Human Hikeshi is a nuclear import carrier for Hsp70 chaperones during heat stress. The site considered here combined strands and loops, with acidic side chains beside a patch of prolines and other nonpolar residues.

Target sequence: MFGCLVAGRLVQTAAQQVAEDKFVFDLPDYESINHVVVFMLGTIPFPEGMGGSVYFSYPDSNGMPVWQLLGFVTNGKPSAIFKISGLKSGEGSQHPFGAMNIVRTPSVAQIGISVELLDSMAQQTPVGNAAVSSVDSFTQFTQKMLDNFYNFASSFAVSQAQMTPSPSEMFIPANVVLKWYENFQRRLAQNPLFW

The starting design, an 83-residue minibinder with three helices: SPIQEEFEKLMEEARELFQEALELYEKGDKEEALRLFRKAAELYLKAAELAIKNNDPESYKRAIKYAEWAQKYAELIQRELEK

Predicted complex (target, then binder):
């Protein structure tokens, strides 16, 4: 139902379902993570009038979980980017993840998603600086990445007629893909939301 | 207690139907998914009645929430089938 993405890591699509309406992703080595993307998978939407409240959890100095509300995902906003780097020592928020029997190691944080009524979600206040964009989606990021790649690569295209006696196809020098990758990575590192 | 045991049995059965309905819906078997979501909602409502008898407001709220969730999926699927 949900996916979780951290830059430089494999996307997680297999949430641990800890209740009928509650889903959890583990974030190992969470201290190295600055942003997390939470998004809706597949073709299964929320029913009308429902959405998901997204929480970040990390262990405190006693190993007890501290939960903070990051924001929301809905059918109208099916993906969101959350900044978590400033939250790792903050105070907890009121949360619906009561006493859950989840095995936790000291260096593992969690993303929790609770399915809620939109009216209930409207009364919740996310922690400050958690939401990075209210209009961004995984689809928009993917489309912008594809457009960026296509435009960059197309600027180096040559026709097969220019390279061989009987060409019928366009070609791209092999190093163009590497140039694109390096430029995109550098820009993303400078501004994770340039896209 | 026998009421609590019947409550947990209904909740477990409703959960299994709900999960199966989600799988069927994802596969495109909307008619069978609709049937199972409605059945799950029925069982969750029966569990909510037992929670009232057991004077257990937390269990009542949980069962009602899950019944509403199953019912909202049934409504969504019903609208899709009418198109």
């Amino acid at each position: 139902m949900f996916g979780c993405l951290v830059a430089g890591r494999l996307v997680q699509t297999a949430a641990q379902q800890v209740a009928e309406d509650k889903f959890v992703f583990d974030l190992p080595d969470y201290e190295s993570i600055n942003h997390v993307v939470v998004f809706m998978l597949g073709t299964i939407p929320f029913p009308e009038g429902m959405g998901g409240s997204v929480y970040f959890s990390y262990p405190d100095s006693n190993g007890m979980p501290v939960w903070q509300l990051l924001g929301f995902v809905t059918n109208g906003k099916p993906s969101a980017i959350f900044k978590i780097s400033g939250l790792k020592s903050g105070e907890g928020s009121q949360h619906p993840f009561g006493a859950m029997n989840i095995v936790r190691t000291p260096s593992v944080a969690q993303i929790g998603i609770s399915v809620e009524l939109l009216d209930s979600m409207a009364q919740q206040t996310p922690v400050g600086n958690a939401a990075v964009s209210s209009v961004d989606s995984f689809t928009q990021f993917t489309q912008k990445m594809l457009d960026n790649f296509y435009n960059f690569a197309s600027s180096f295209a040559v026709s097969q007629a220019q390279m061989t006696p009987s060409p019928s196809e366009m070609f791209i020098p092999a190093n163009v893909v590497l140039k694109w990758y390096e430029n995109f990575q550098r820009r993303l590192a400078q501004n994770p939301l340039f896209w | 207690s026998p009421i609590q045991e019947e409550f947990e049995k209904l909740m477990e059965e409703a959960r299994e139907l709900f999960q199966e309905a989600l799988e069927l819906y994802e596969k495109g078997d909307k008619e069978e998914a609709l049937r199972l979501f409605r059945k799950a909602a029925e069982l969750y409502l029966k569990a909510a009645e037992l929670a009232i008898k057991n004077n257990d407001p937390e269990s009542y709220k949980r069962a009602i929430k899950y019944a509403e969730w199953a019912q909202k999926y049934a409504e969504l699927i019903q609208r899709e089938l009418e198109k």

Every structure here was predicted, and every effect rests on a computed assessment of the interface, not a measurement. The starting design had no reliable placement on the target.

## Variant 1: position 22

L22->S left the modelled interface as poor as before. Exchanging leucine for a small polar residue on helix 1 gave no dependable pose, so the starting design was retained.

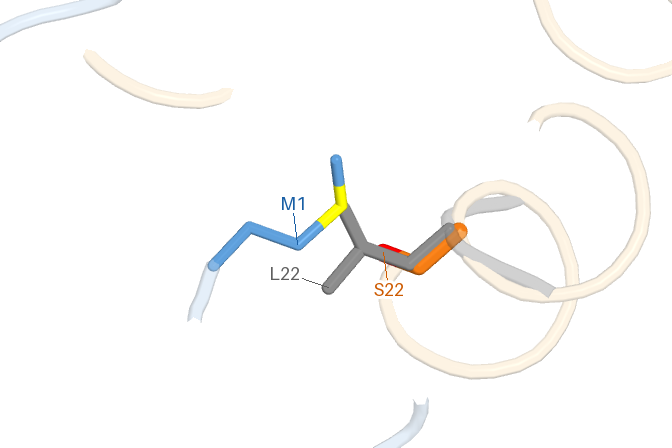
L22->S near target M1, with the old binder laid onto the new pose; the old side chain is gray, the new one orange and target residues blue. Dashes in these pictures mark polar contacts in a single prediction; the discussion ignores those that don't recur across predictions.

## Variant 2: positions 11 and 65

M11->R + K65->R was expected to make no difference. With arginines on helices 1 and 3, the binder still could not be placed reliably, and neither mutation was kept.

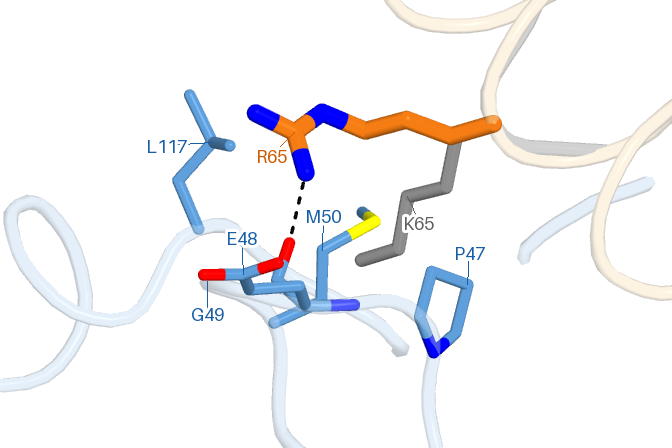
K65->R overlaid in the new pose, with target P47, E48, G49, M50 and L117.

## Variant 3: positions 44, 65 and 69

With Y44->H + K65->R + W69->F, the modelled interface improved greatly, giving a new best design so far. A defined pose emerged, in which binder F69 on helix 3 lay against target E20, D21, P47, M50 and V115. Binder R65 formed a salt bridge with target D21, though close to the positive target K22. On helix 2, binder H44 touched target E20 and hydrogen-bonded to it.

Phenylalanine may fit this partly nonpolar spot better than the bulkier tryptophan, but no mutation was tested alone. K65->R had not been enough in variant 2.

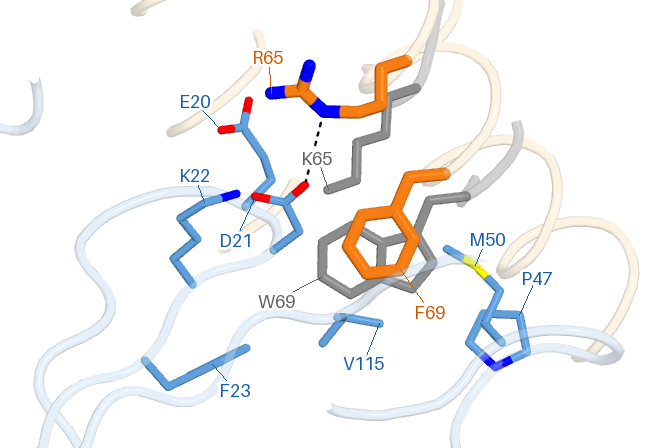
W69->F and K65->R among target E20, D21, K22, P47, M50 and V115.

## Variant 4: positions 19, 44 and 58

Q19->Y + H44->Y + E58->W was expected to hurt badly and was dropped. Beforehand, binder Q19 had grazed target Q17, binder H44 had bonded to target E20, and binder E58 had lacked a steady partner. Afterwards no trustworthy pose remained to show which mutation was responsible.

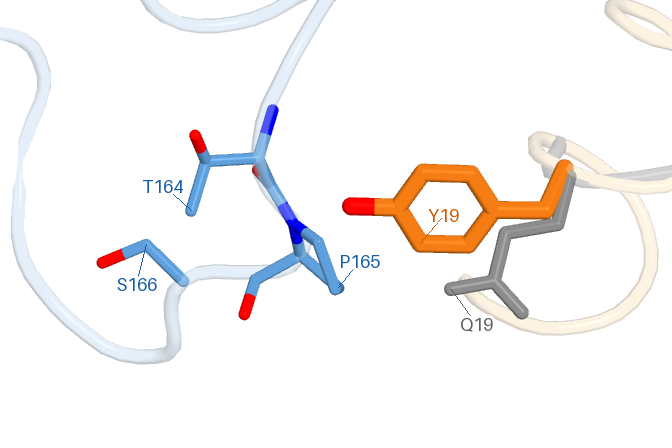
Q19->Y overlaid in the new pose, with target T164, P165 and S166.

## Variant 5: positions 19, 44 and 76

Q19->Y + H44->Y + L76->M improved the modelled interface slightly, and all three were carried forward. Where glutamine had only brushed target Q17, binder Y19 spread across target Q17, A19 and E20, plausibly thanks to its broad ring. Binder Y44 preserved the hydrogen bond to target E20, and M76 rested on target P45 as leucine had.

Binder R15 traded its contacts with target Q17 and V18 for a salt bridge to target E20, while binder E26 gained a hydrogen bond to target T43. Since variant 4 had the same tyrosines, its collapse probably involved W58, the absence of M76, or both.

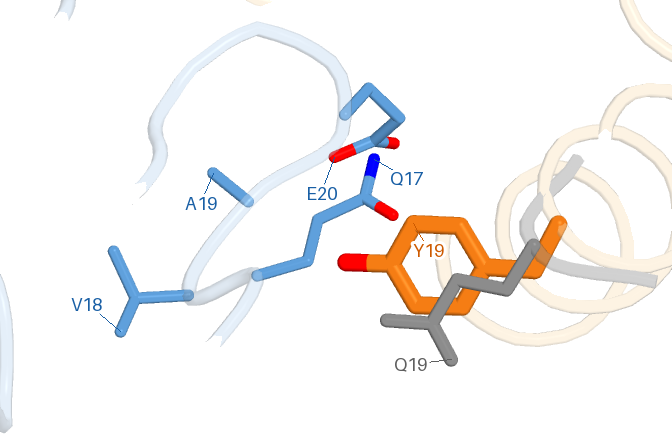
Q19->Y beside target Q17, V18, A19 and E20.

## Variant 6: positions 19, 65 and 76

After Y19->Q + R65->E + M76->L, the modelled interface deteriorated sharply, and variant 5 stayed the best design so far. Binder R65 had paired with target D21 and hydrogen-bonded to the backbone of target V115. Glutamate could replace neither interaction and might repel the aspartate. However, the binder's packing at 19 and 76 was also altered, and the new pose was too uncertain to separate these causes.

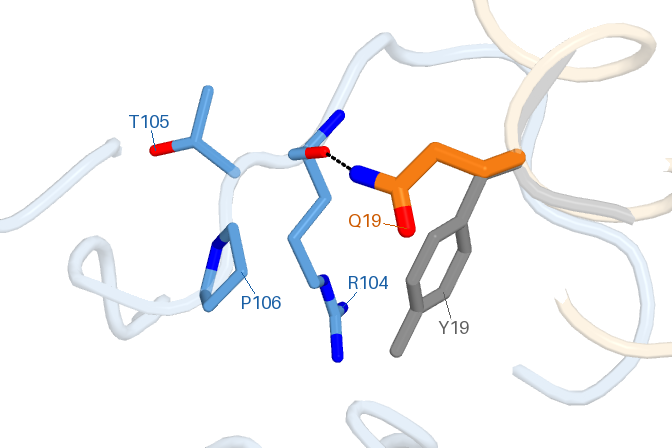
Y19->Q overlaid in the new pose, with target R104, T105 and P106.

## Variant 7: positions 30 and 68

K30->R + E68->M was expected to hurt slightly and was not kept. Binder position 30 had no stable contact before or after. Unlike the glutamate it replaced, M68 reached target L117, and binder R65 added a salt bridge to target E116. These gains did not explain the decline.

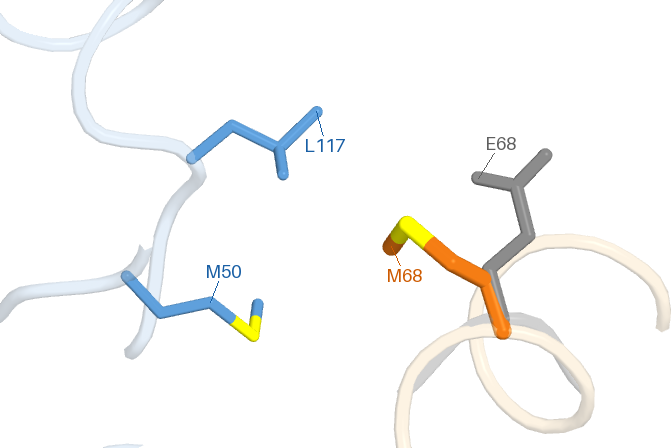
E68->M with target M50 and L117.

## Variant 8: positions 68 and 76

E68->L + M76->L made the modelled interface deteriorate severely, and both were discarded. Binder E68 had made no steady contact, whereas M76 had lain on target P45. The loss of a reliable pose could reflect a greasier surface on helix 3, the loss of methionine's flexibility, or both.

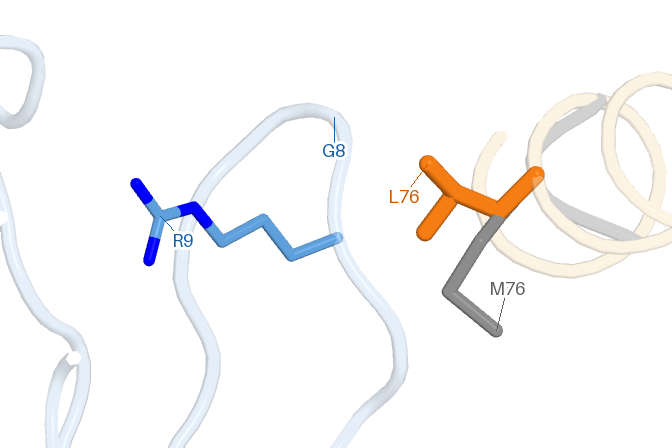
M76->L overlaid in the new pose, with target G8 and R9.

## Variant 9: positions 64 and 68

With I64->K + E68->M, the modelled interface stayed about the same, so variant 5 was retained. Binder position 64 remained unengaged. M68 newly met target M50 and L117, binder R65 bridged to target E116 and escaped target K22, and binder K72 bonded to the backbone of target E48.

Two losses may have offset this: the packing of binder E26 against target T43, and the hydrogen bond from binder Y73 to the backbone of target P45.

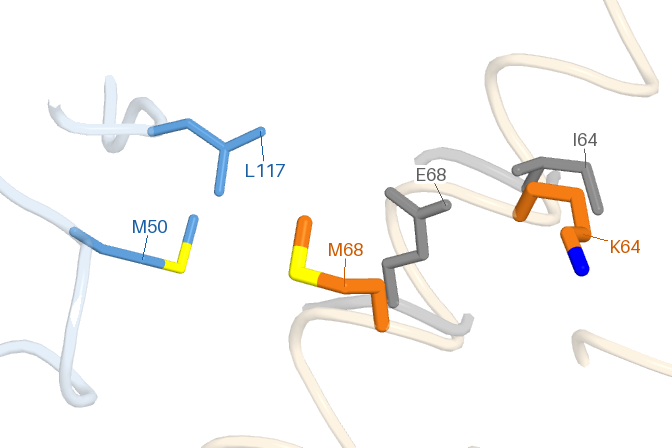
E68->M and I64->K, with target M50 and L117.

## Variant 10: positions 52 and 83

I52->K + K83->E was expected neither to help nor to hurt, and was left behind. Neither binder position, on helix 2 and at the chain's end, engaged the target before or after. Binder Y66 lost its contact with target D21 at little apparent cost.

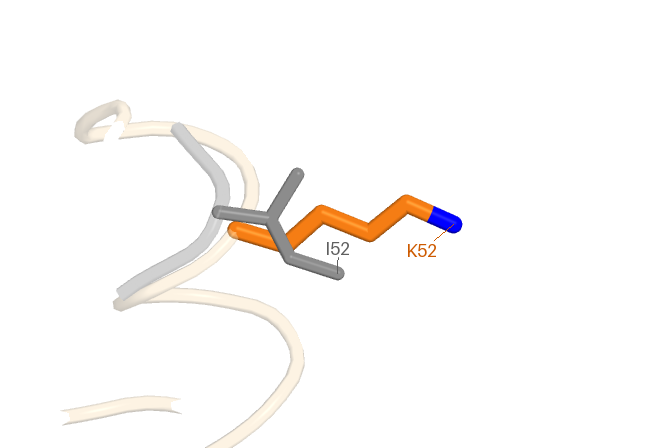
I52->K, with no target residue close enough to draw.

## Variant 11: position 23

E23->R improved the modelled interface slightly and gave the new best design so far. Neither side chain on helix 1 held a steady target contact, so direct interactions did not explain the gain. A more positive binder might suit the site's acidic residues at a distance.

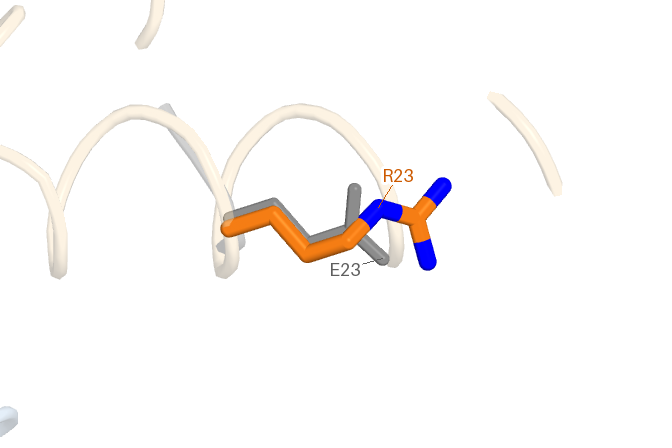
E23->R, with no target residue within drawing range.

## Variant 12: positions 23, 44 and 76

R23->E + Y44->H + M76->L left the modelled interface roughly unchanged and was not adopted. Binder position 23 still had no partner. H44 kept the hydrogen bond to target E20 without tyrosine's packing, and L76 only skimmed target P45 and F46. Binder R23 and M76 were thus dispensable, at least alongside H44.

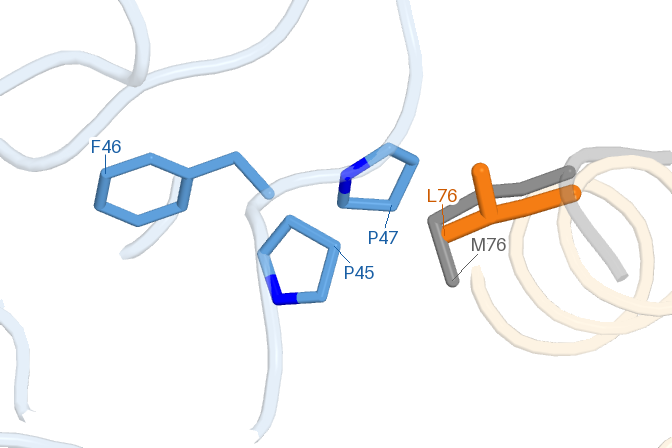
M76->L beside target P45, F46 and P47.

## Variant 13: positions 18, 23 and 76

F18->Y + R23->E + M76->L was expected to hurt greatly and was rejected. Binder F18 had sat against target E20, and the variant had no credible placement. The extra hydroxyl may have been hard to accommodate, although the other two mutations had been tolerated in variant 12 with H44, and this binder carried Y44.

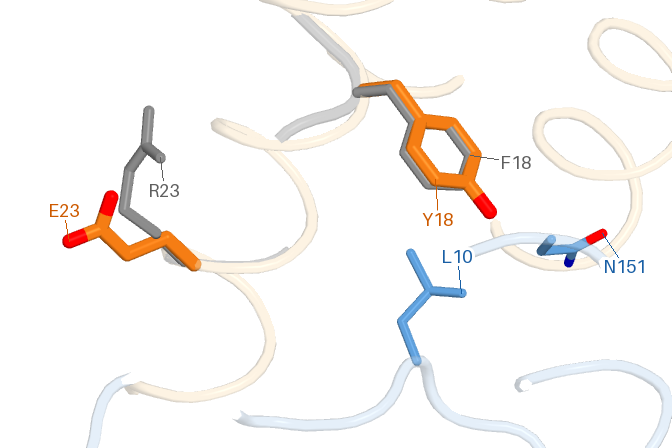
F18->Y and R23->E overlaid in the new pose, with target L10 and N151.

## Variant 14: positions 12, 58 and 76

Under E12->L + E58->Y + M76->L, the modelled interface deteriorated steeply, leaving variant 11 in place. Neither binder glutamate had contacted the target steadily, yet the pose became unreliable. Replacing them with less polar residues may have mattered, as may disturbing the contact with target P45.

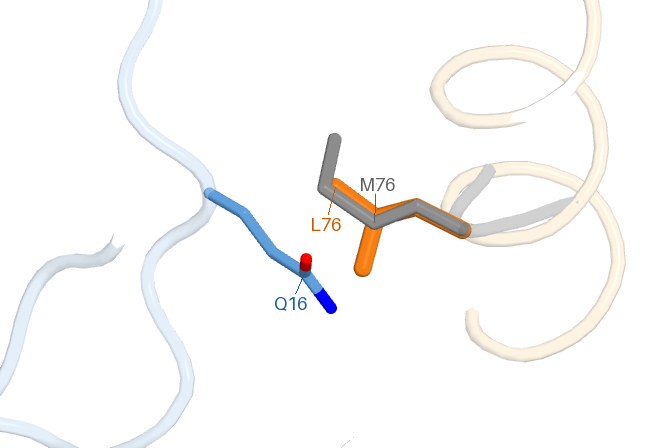
M76->L overlaid in the new pose, with target Q16.

## Variant 15: positions 23, 68 and 76

R23->E + E68->F + M76->L was expected to hurt substantially and was set aside. Of the replaced binder residues, only M76 had a steady partner, target P45, and no dependable pose survived. As in variant 8, a hydrophobic residue at 68 came with leucine at 76, so their effects could not be separated.

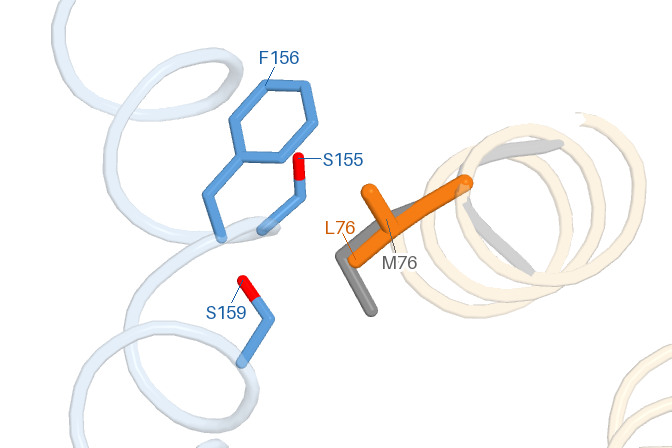
M76->L overlaid in the new pose, with target S155, F156 and S159.

## The resulting design

Variant 11 was best overall, with a confidently modelled interface that was greatly improved over the start. It carried Q19->Y + E23->R + K65->R + W69->F + L76->M.

Final sequence: SPIQEEFEKLMEEARELFYEALRLYEKGDKEEALRLFRKAAELYLKAAELAIKNNDPESYKRAIRYAEFAQKYAEMIQRELEK

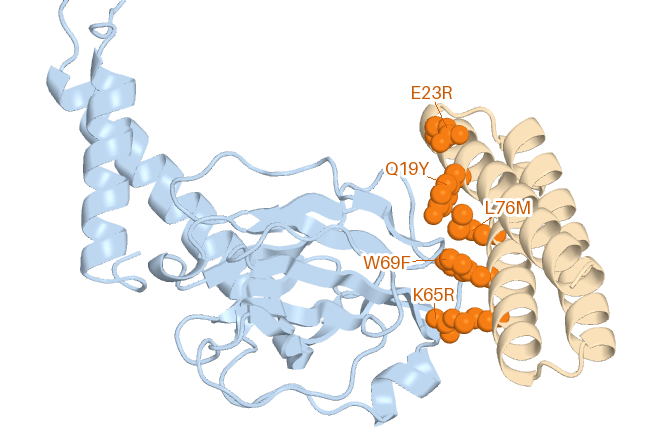
The whole final complex, with the target pale blue, the binder pale orange and side chains that differ from the start as orange spheres.

## What the predictions favored

On binder helix 3, the predictions favored phenylalanine at 69 against target P47, M50 and V115, and arginine at 65 opposite target D21. Binder K72, Y73 and M76 extended the packing over the target's prolines, and binder R79 paired with target E48. Target E20 was surrounded by a positive charge, binder R15, and by the binder aromatics F18, Y19, Y44 and Y66, with either tyrosine or histidine at 44 supplying a hydrogen bond. Binder L22, Y25 and E26 covered target T43 to P45.

Methionine was the safer choice at binder position 76 alongside Y44. Every design combining Y44 with L76 lacked a reliable pose, although each had other differences too. The predictions also argued against glutamate at 65, tyrosine at 18, aromatics at 58, leucine at 12, and leucine or phenylalanine at 68, all tested only in that same background. Methionine at 68 added contacts without a predicted benefit.